User: The target is a bacterial BrnT family toxin: MLRFSWDAAKAHSNLKKHGVSFEEARSVFYDEFAIQFEDDSHSGEQRFLLLGMSRAGRVLVVVHCERGPDGEELRIISARRATGRERQHYQGEPL

The starting design is a 68-residue minibinder: QDDDSNLRYRIRRGDEVIMTFDIDLREGTLRMEGSPDLTDADMPYYYQMFLDLMAAYLAMLNDDDDDD

Folding the sequences together gives this model.
């Protein structure tokens, strides 16, 4: 089972600014077709962008990192609705 | 001490790494390495996806620092 965390104040400001709750963003992690963009440029904490479908039926972009010994904890940093161009990448079906 | 000049990004679906992008900022080069299942026709598509996702990622990180 995935464990999620976030800063409550950041979740509140993200909802105000982008109209996306971190609860909705969490649901994107269960989309098996989501595309993950990994920033592997640092030897420390790895950061990611996830492009996928939420339970509300919207395509979101979620920035997160991993914590814990095996990346067991997923920390949500920011989330917003995908743009039309970004949605094309999710829906466009690469090979 | 050239660590800051090298960036690495990867695109994944599920547990499968589809593309790896290595950027050498000192030389201004980009290397792309795809999974064996990809063809030459797939490379421009993933290059465009990389550009779009990298831009979104960096913009959202900078937005994270705002006090808005």

Where does it sit?

Reply: The binder's first strand pairs with the target backbone from Gln36 to Ser41. Its first helix lies across target Ile35, Phe37, Leu49, Val61 and Val63, reaching target Arg85 and His89 at one edge. All structures and binding changes here come from a model's predictions rather than from measurements.

User: So if I mutate the binder's Ala56 to Asn and Tyr57 to Lys, does binding go down?

Reply: Yes, predicted binding drops sharply. Tyr57 fits among target Phe37, Arg47, Phe48, Leu49 and Val63 and hydrogen-bonds to target Asp39. Lysine forms a salt bridge with that aspartate but otherwise keeps only Phe37. Asn56's new hydrogen bond to target Glu86 apparently cannot repay the lost ring.

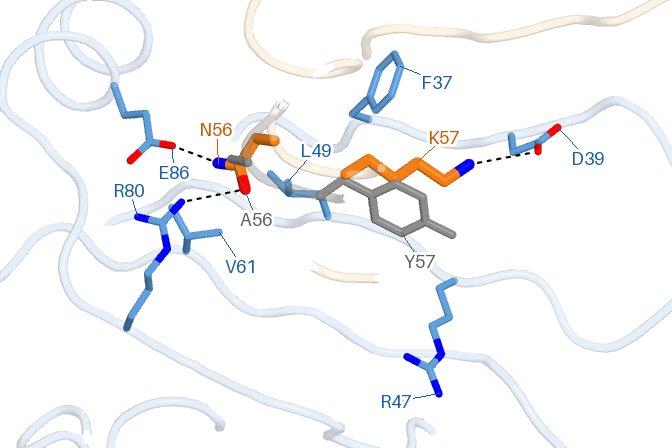
Tyr57 to Lys and Ala56 to Asn, old side chains gray and new ones orange, with target Phe37, Asp39 and Glu86 in blue. Dashes in these pictures mark polar contacts in a single prediction; a bond that most other predictions lack is treated as absent in the text.

User: Do Tyr45 to Gln, Gln48 to Asp and Met54 to Gln improve recognition of the target?

Reply: No, predicted recognition is about the same, so the start remains the running best. Position 45 loses its hydrogen bond to the backbone of target His89, position 48 stays peripheral, and Gln54 rests on target Phe37 as methionine does. That hydrogen bond seems dispensable.

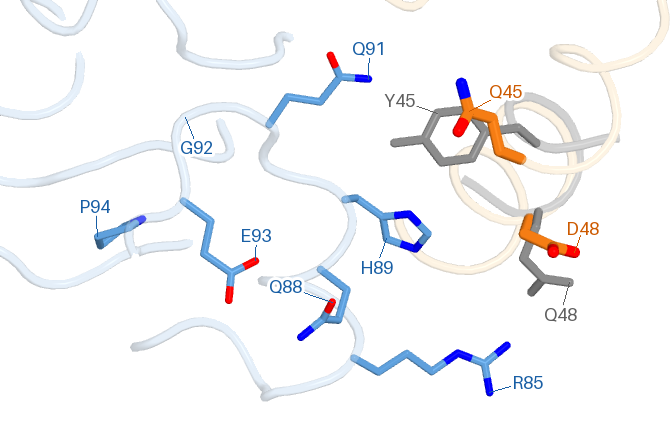
Tyr45 to Gln and Gln48 to Asp, near target Arg85 and His89.

User: Does the variant with Tyr9 to Glu, Gln48 to Asn and Asp64 to Ala bind less well than the running best?

Reply: Yes, it is predicted to bind less well. Glu9 keeps tyrosine's contacts with target Phe37 and Asp39, but puts a negative charge beside that aspartate. Repulsion is a plausible cause, since the other mutated positions only graze the target.

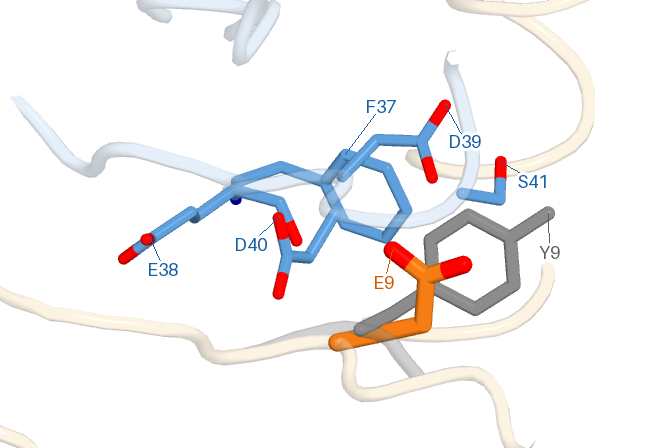
Tyr9 to Glu, beside target Phe37 and Asp39.

User: If I introduce Asp37 to Trp, Tyr45 to Trp and Met49 to His in the binder, does binding fall?

Reply: Yes, modelled binding falls. Met49 lies against target Ile35 and His89, whereas His49 hydrogen-bonds to the histidine and leaves the isoleucine. Trp45 loses tyrosine's hydrogen bond, and position 37 stays out of contact. The lost hydrophobic packing may contribute.

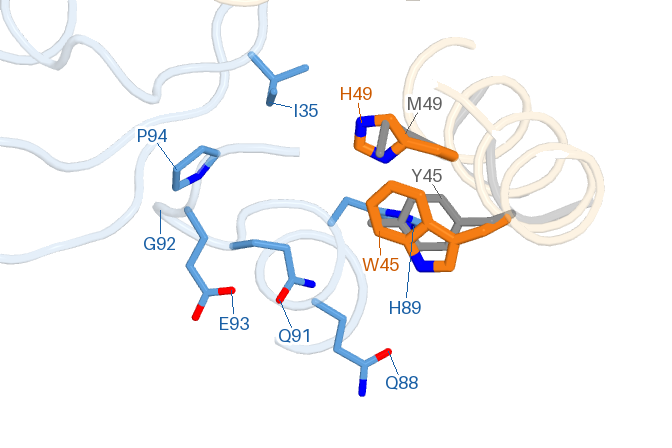
Tyr45 to Trp and Met49 to His, near target Ile35 and His89.

User: Do Arg10 to Asp, Asp52 to Asn and Met60 to Asp confer better recognition?

Reply: No, predicted recognition worsens. Arg10's salt bridges to target Glu38 and Asp40 give way to like charges, and Asn52 loses the bridge to target Arg85. Asp60 pairs with target Arg80 but abandons methionine's contacts with target Val61, Val63, Ser78 and Ala79. Any of these could hurt.

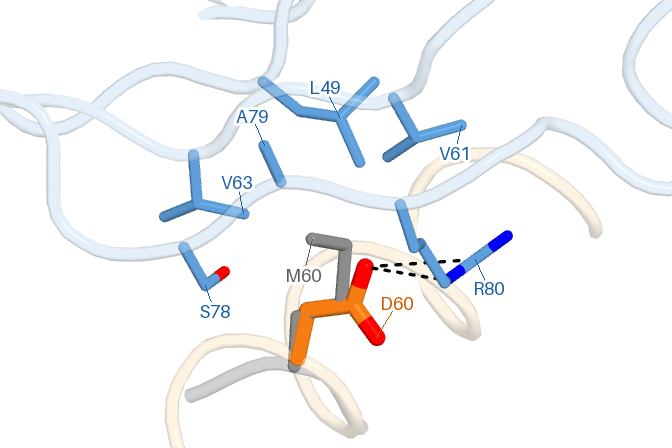
Met60 to Asp, with target Val61, Val63 and Arg80.

User: Does the variant with Arg12 to Leu and Asp42 to Gln bind less well than the running best?

Reply: No, it is expected to bind about as well, and is not kept. Leu12 loses the salt bridge to target Glu38 but retains backbone pairing with target Gln36, which may matter more. Gln42 adds a hydrogen bond to target Glu93.

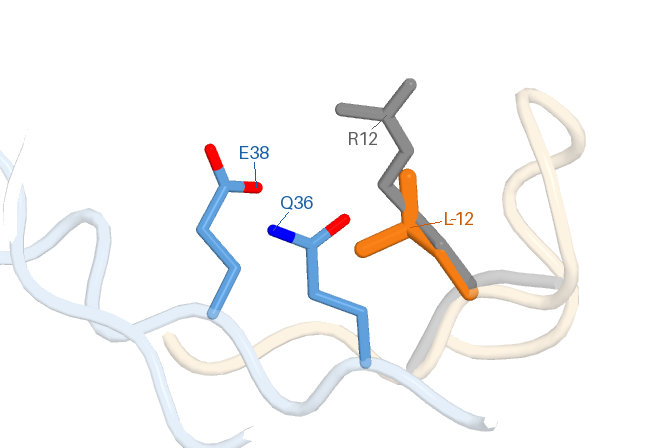
Arg12 to Leu, beside target Gln36 and Glu38.

User: So with Ile11 to Ser, Arg13 to Ile and Phe50 to Val, does binding go down?

Reply: Yes, computed binding drops steeply. Position 11 stays marginal, Ile13 exchanges target Pro94 for Phe33, and Val50 still meets target Phe37. Elsewhere, binder Arg10 loses its bridge to target Asp40, and binder Tyr57 leaves target Phe48. Smaller side chains at 11 and 50 may support the binder's fold less well.

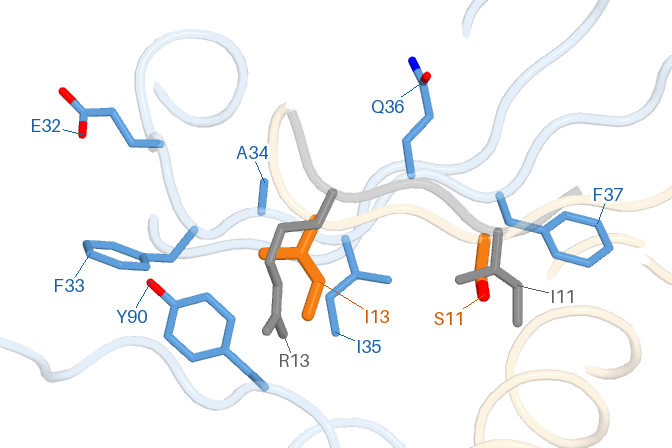
Arg13 to Ile and Ile11 to Ser, near target Phe33, Ile35 and Gln36.

User: Do Ile11 to His, Asp63 to Gln and Asp64 to Tyr improve recognition?

Reply: No, predicted recognition is much worse. His11 gains packing against target Phe37, and Tyr64 against target Lys10 and Ile77. However, Gln63 gives up a salt bridge to target Lys17 and a hydrogen bond to target His18. Those losses, or a polar residue at 11, may outweigh the gains.

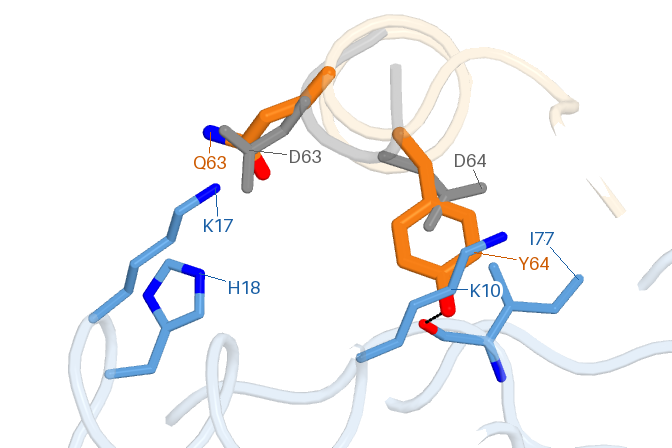
Asp63 to Gln and Asp64 to Tyr, with target Lys10, Lys17, His18 and Ile77.

User: Does the variant with Arg10 to His, Arg13 to Lys and Asp66 to Pro bind less well than the running best?

Reply: No, it is predicted to bind better, and all three mutations carry forward. His10 keeps backbone pairing with target Glu38 and trades arginine's salt bridges for packing and a hydrogen bond with target Asp40. Lys13 retains target Ile35 but not Pro94, and Pro66 makes no lasting contact. Histidine may suit this acidic edge, though its contribution is not isolated.

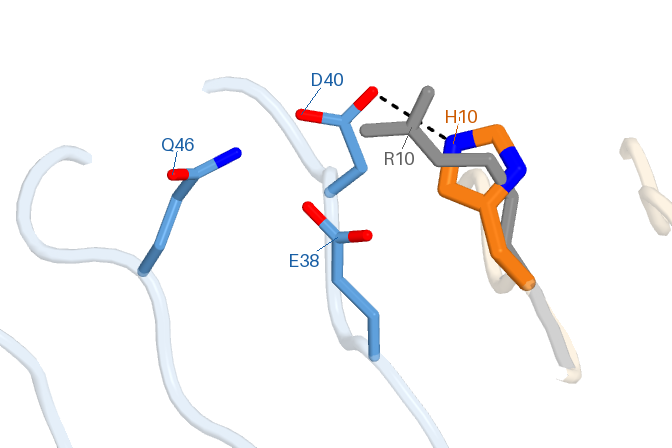
Arg10 to His, beside target Glu38 and Asp40.

User: If I add Ile11 to Ser and Tyr57 to Asn to that design, does binding go down?

Reply: Yes, the predicted drop is large. Asn57 preserves the hydrogen bond to target Asp39 but none of tyrosine's packing, while Ser11 remains at the fringe. The hydrogen bond alone seems a poor substitute for the ring, although serine may share the blame.

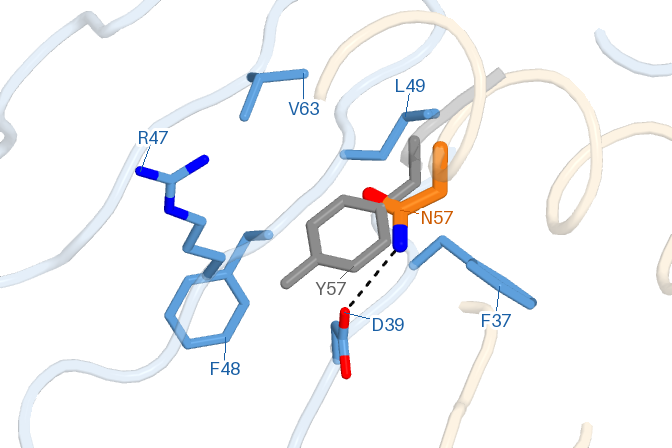
Tyr57 to Asn, with target Phe37, Asp39 and Leu49.

User: Do Ser5 to Thr, Tyr45 to Leu and Asp52 to His confer improved recognition?

Reply: No, modelled recognition is essentially unaffected, and the running best stands. His52 loses the salt bridge to target Arg85, yet still lies against it and hydrogen-bonds to target His89, suggesting the charge is optional. Neither Thr5 nor Leu45 holds a steady contact.

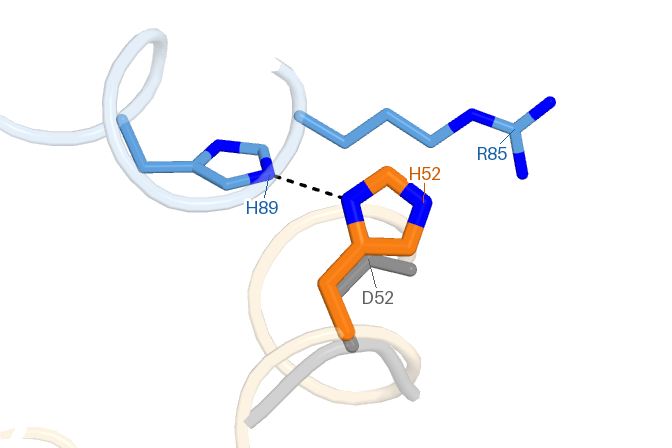
Asp52 to His, beside target Arg85 and His89.

User: Does the variant with Leu7 to Gln and Lys13 to Tyr bind less well than the running best?

Reply: No, its predicted binding is comparable, and it is not adopted. Gln7 meets target Ser41 as leucine does. Tyr13 extends beyond target Ile35 to Phe33, Pro94 and Leu95, and hydrogen-bonds to the backbone of target Glu93. These extra contacts bring no evident benefit.

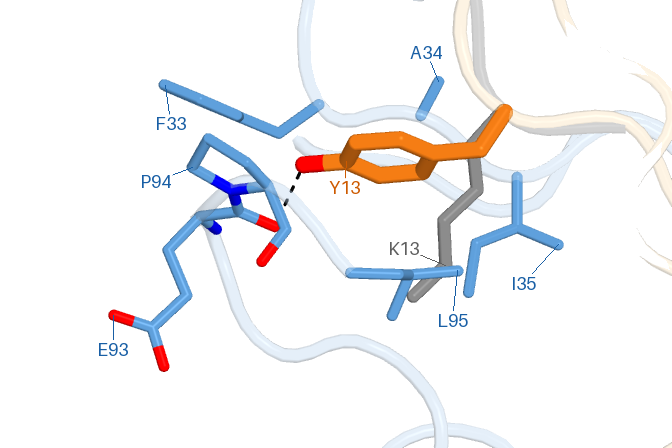
Lys13 to Tyr, with target Phe33, Ile35 and Pro94.

User: So if I introduce Gln1 to Ser and Asn6 to Lys, does binding go down?

Reply: No, predicted binding goes up, making this the running best. Position 1 stays out of contact and position 6 only brushes target Ser41, before and after. The contacts do not explain the gain.

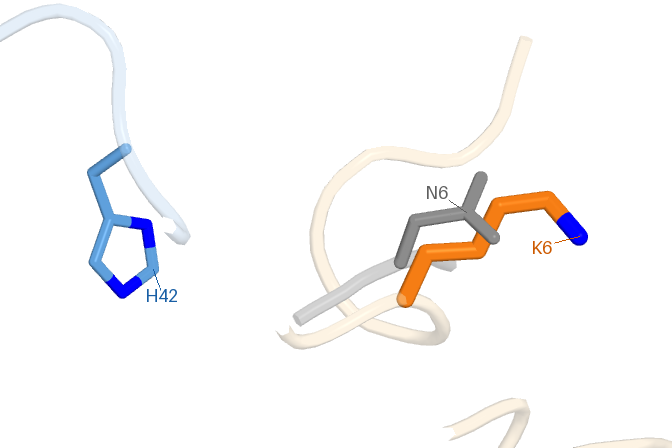
Asn6 to Lys, near target His42.

User: Do Ile11 to His, Leu53 to Trp and Asp68 to Tyr improve recognition?

Reply: No, computed recognition worsens. Trp53 keeps target Phe37, and both it and His11 now press on target Ile35, which binder Met49 loses. His11 also hydrogen-bonds to target Glu93, while Tyr68 has no stable partner. The new rings may crowd out a better arrangement.

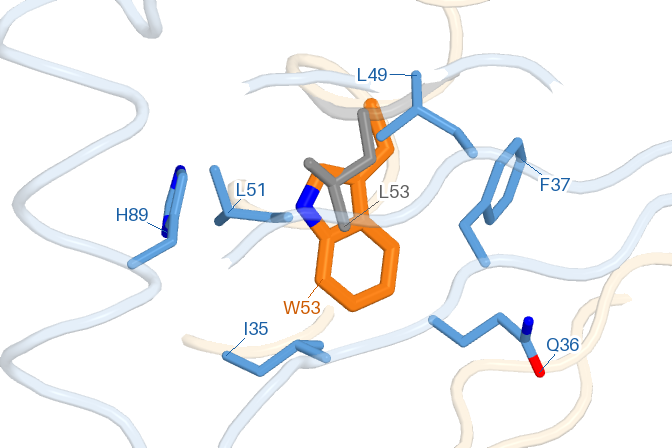
Leu53 to Trp, with target Ile35 and Phe37.

User: Does the variant with Lys13 to Arg, Gln48 to His and Asp68 to Gln bind less well than the running best?

Reply: No, it is expected to bind about equally, so nothing carries forward. Arg13 loosens the contact with target Ile35, and positions 48 and 68 still only skim the target. Lysine at 13 therefore seems inessential.

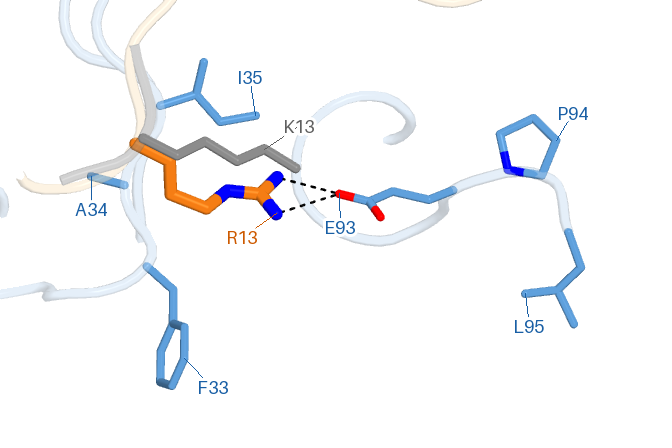
Lys13 to Arg, near target Phe33, Ile35 and Glu93.

User: With Arg12 to Leu, Ala56 to Arg and Tyr57 to Met, does binding fall?

Reply: Yes, predicted binding falls a long way. Met57 keeps target Phe37, Phe48 and Leu49 but loses target Asp39 and Arg47. Arg56 gains packing and a salt bridge to target Glu86, but approaches the like charge of target Arg80. Leu12 appears tolerated in an earlier variant, which points toward the helix mutations.

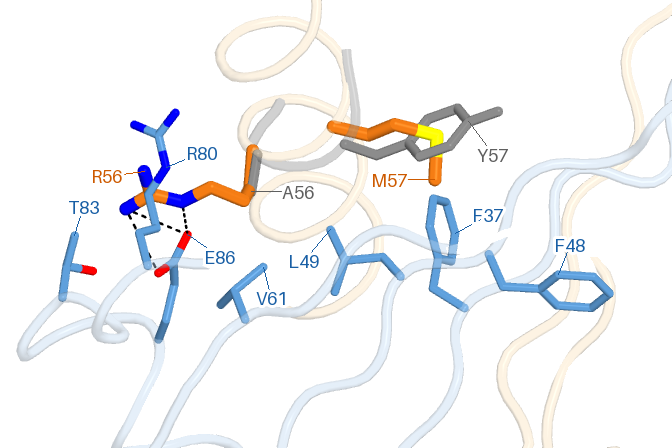
Tyr57 to Met and Ala56 to Arg, with target Phe37, Leu49, Arg80 and Glu86.

User: Do Arg12 to Ala, Met49 to Ala and Leu53 to Gln confer better recognition?

Reply: No, predicted recognition worsens greatly. Ala12 keeps its backbone pairing without the bridge to target Glu38, and Ala49 no longer reaches target Ile35. Gln53 sets a polar amide against target Phe37, Leu49 and Leu51, probably a poor match for that hydrophobic surface.

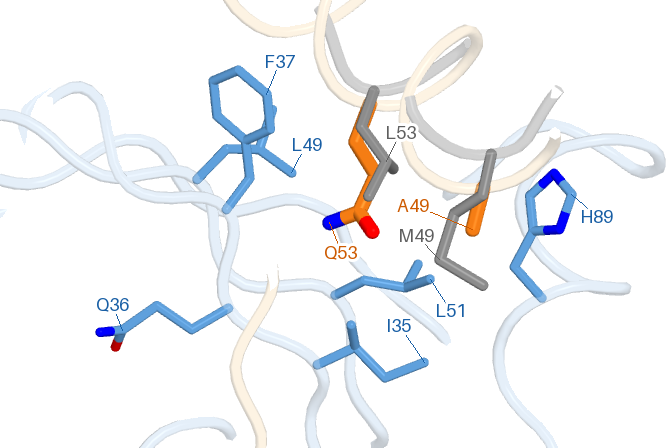
Leu53 to Gln and Met49 to Ala, with target Ile35, Phe37 and Leu51.

User: Which design comes out best overall?

Reply: The predictions favor this sequence: SDDDSKLRYHIRKGDEVIMTFDIDLREGTLRMEGSPDLTDADMPYYYQMFLDLMAAYLAMLNDDDPDD

It carries Gln1 to Ser, Asn6 to Lys, Arg10 to His, Arg13 to Lys and Asp66 to Pro. It is predicted to bind better than the start, with a confidently modelled interface.

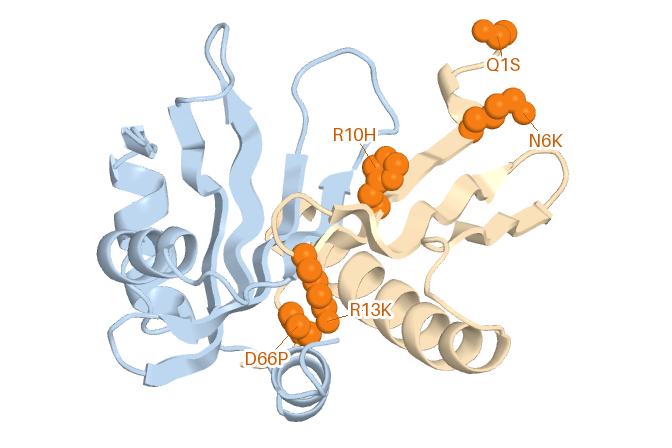
The final complex, target pale blue and binder pale orange, with mutated side chains as orange spheres.

User: What does this target want from a binder?

Reply: The predictions favor a paired strand beside a helix with a hydrophobic face, though every variant combines mutations, so individual roles are inferred. On the strand, binder positions 8, 10 and 12 supply backbone hydrogen bonds. Tyrosine suits 9, histidine or arginine suits 10, and acids at either are best avoided beside target Glu38, Asp39 and Asp40. Every variant replacing binder Ile11 fares worse, despite its slight contact.

On the helix, the strongest case is for binder Tyr57, which combines aromatic packing with a hydrogen bond to target Asp39. The predictions also favor hydrophobic Met49, Phe50, Leu53 and Met60, a small residue at 56, and a side chain at 52 that hydrogen-bonds to target His89. Binder positions 13, 45, 48 and 54 appear more forgiving. The changes to avoid are shrinking the main hydrophobic side chains, making them polar, or adding bulk at 53 and 56.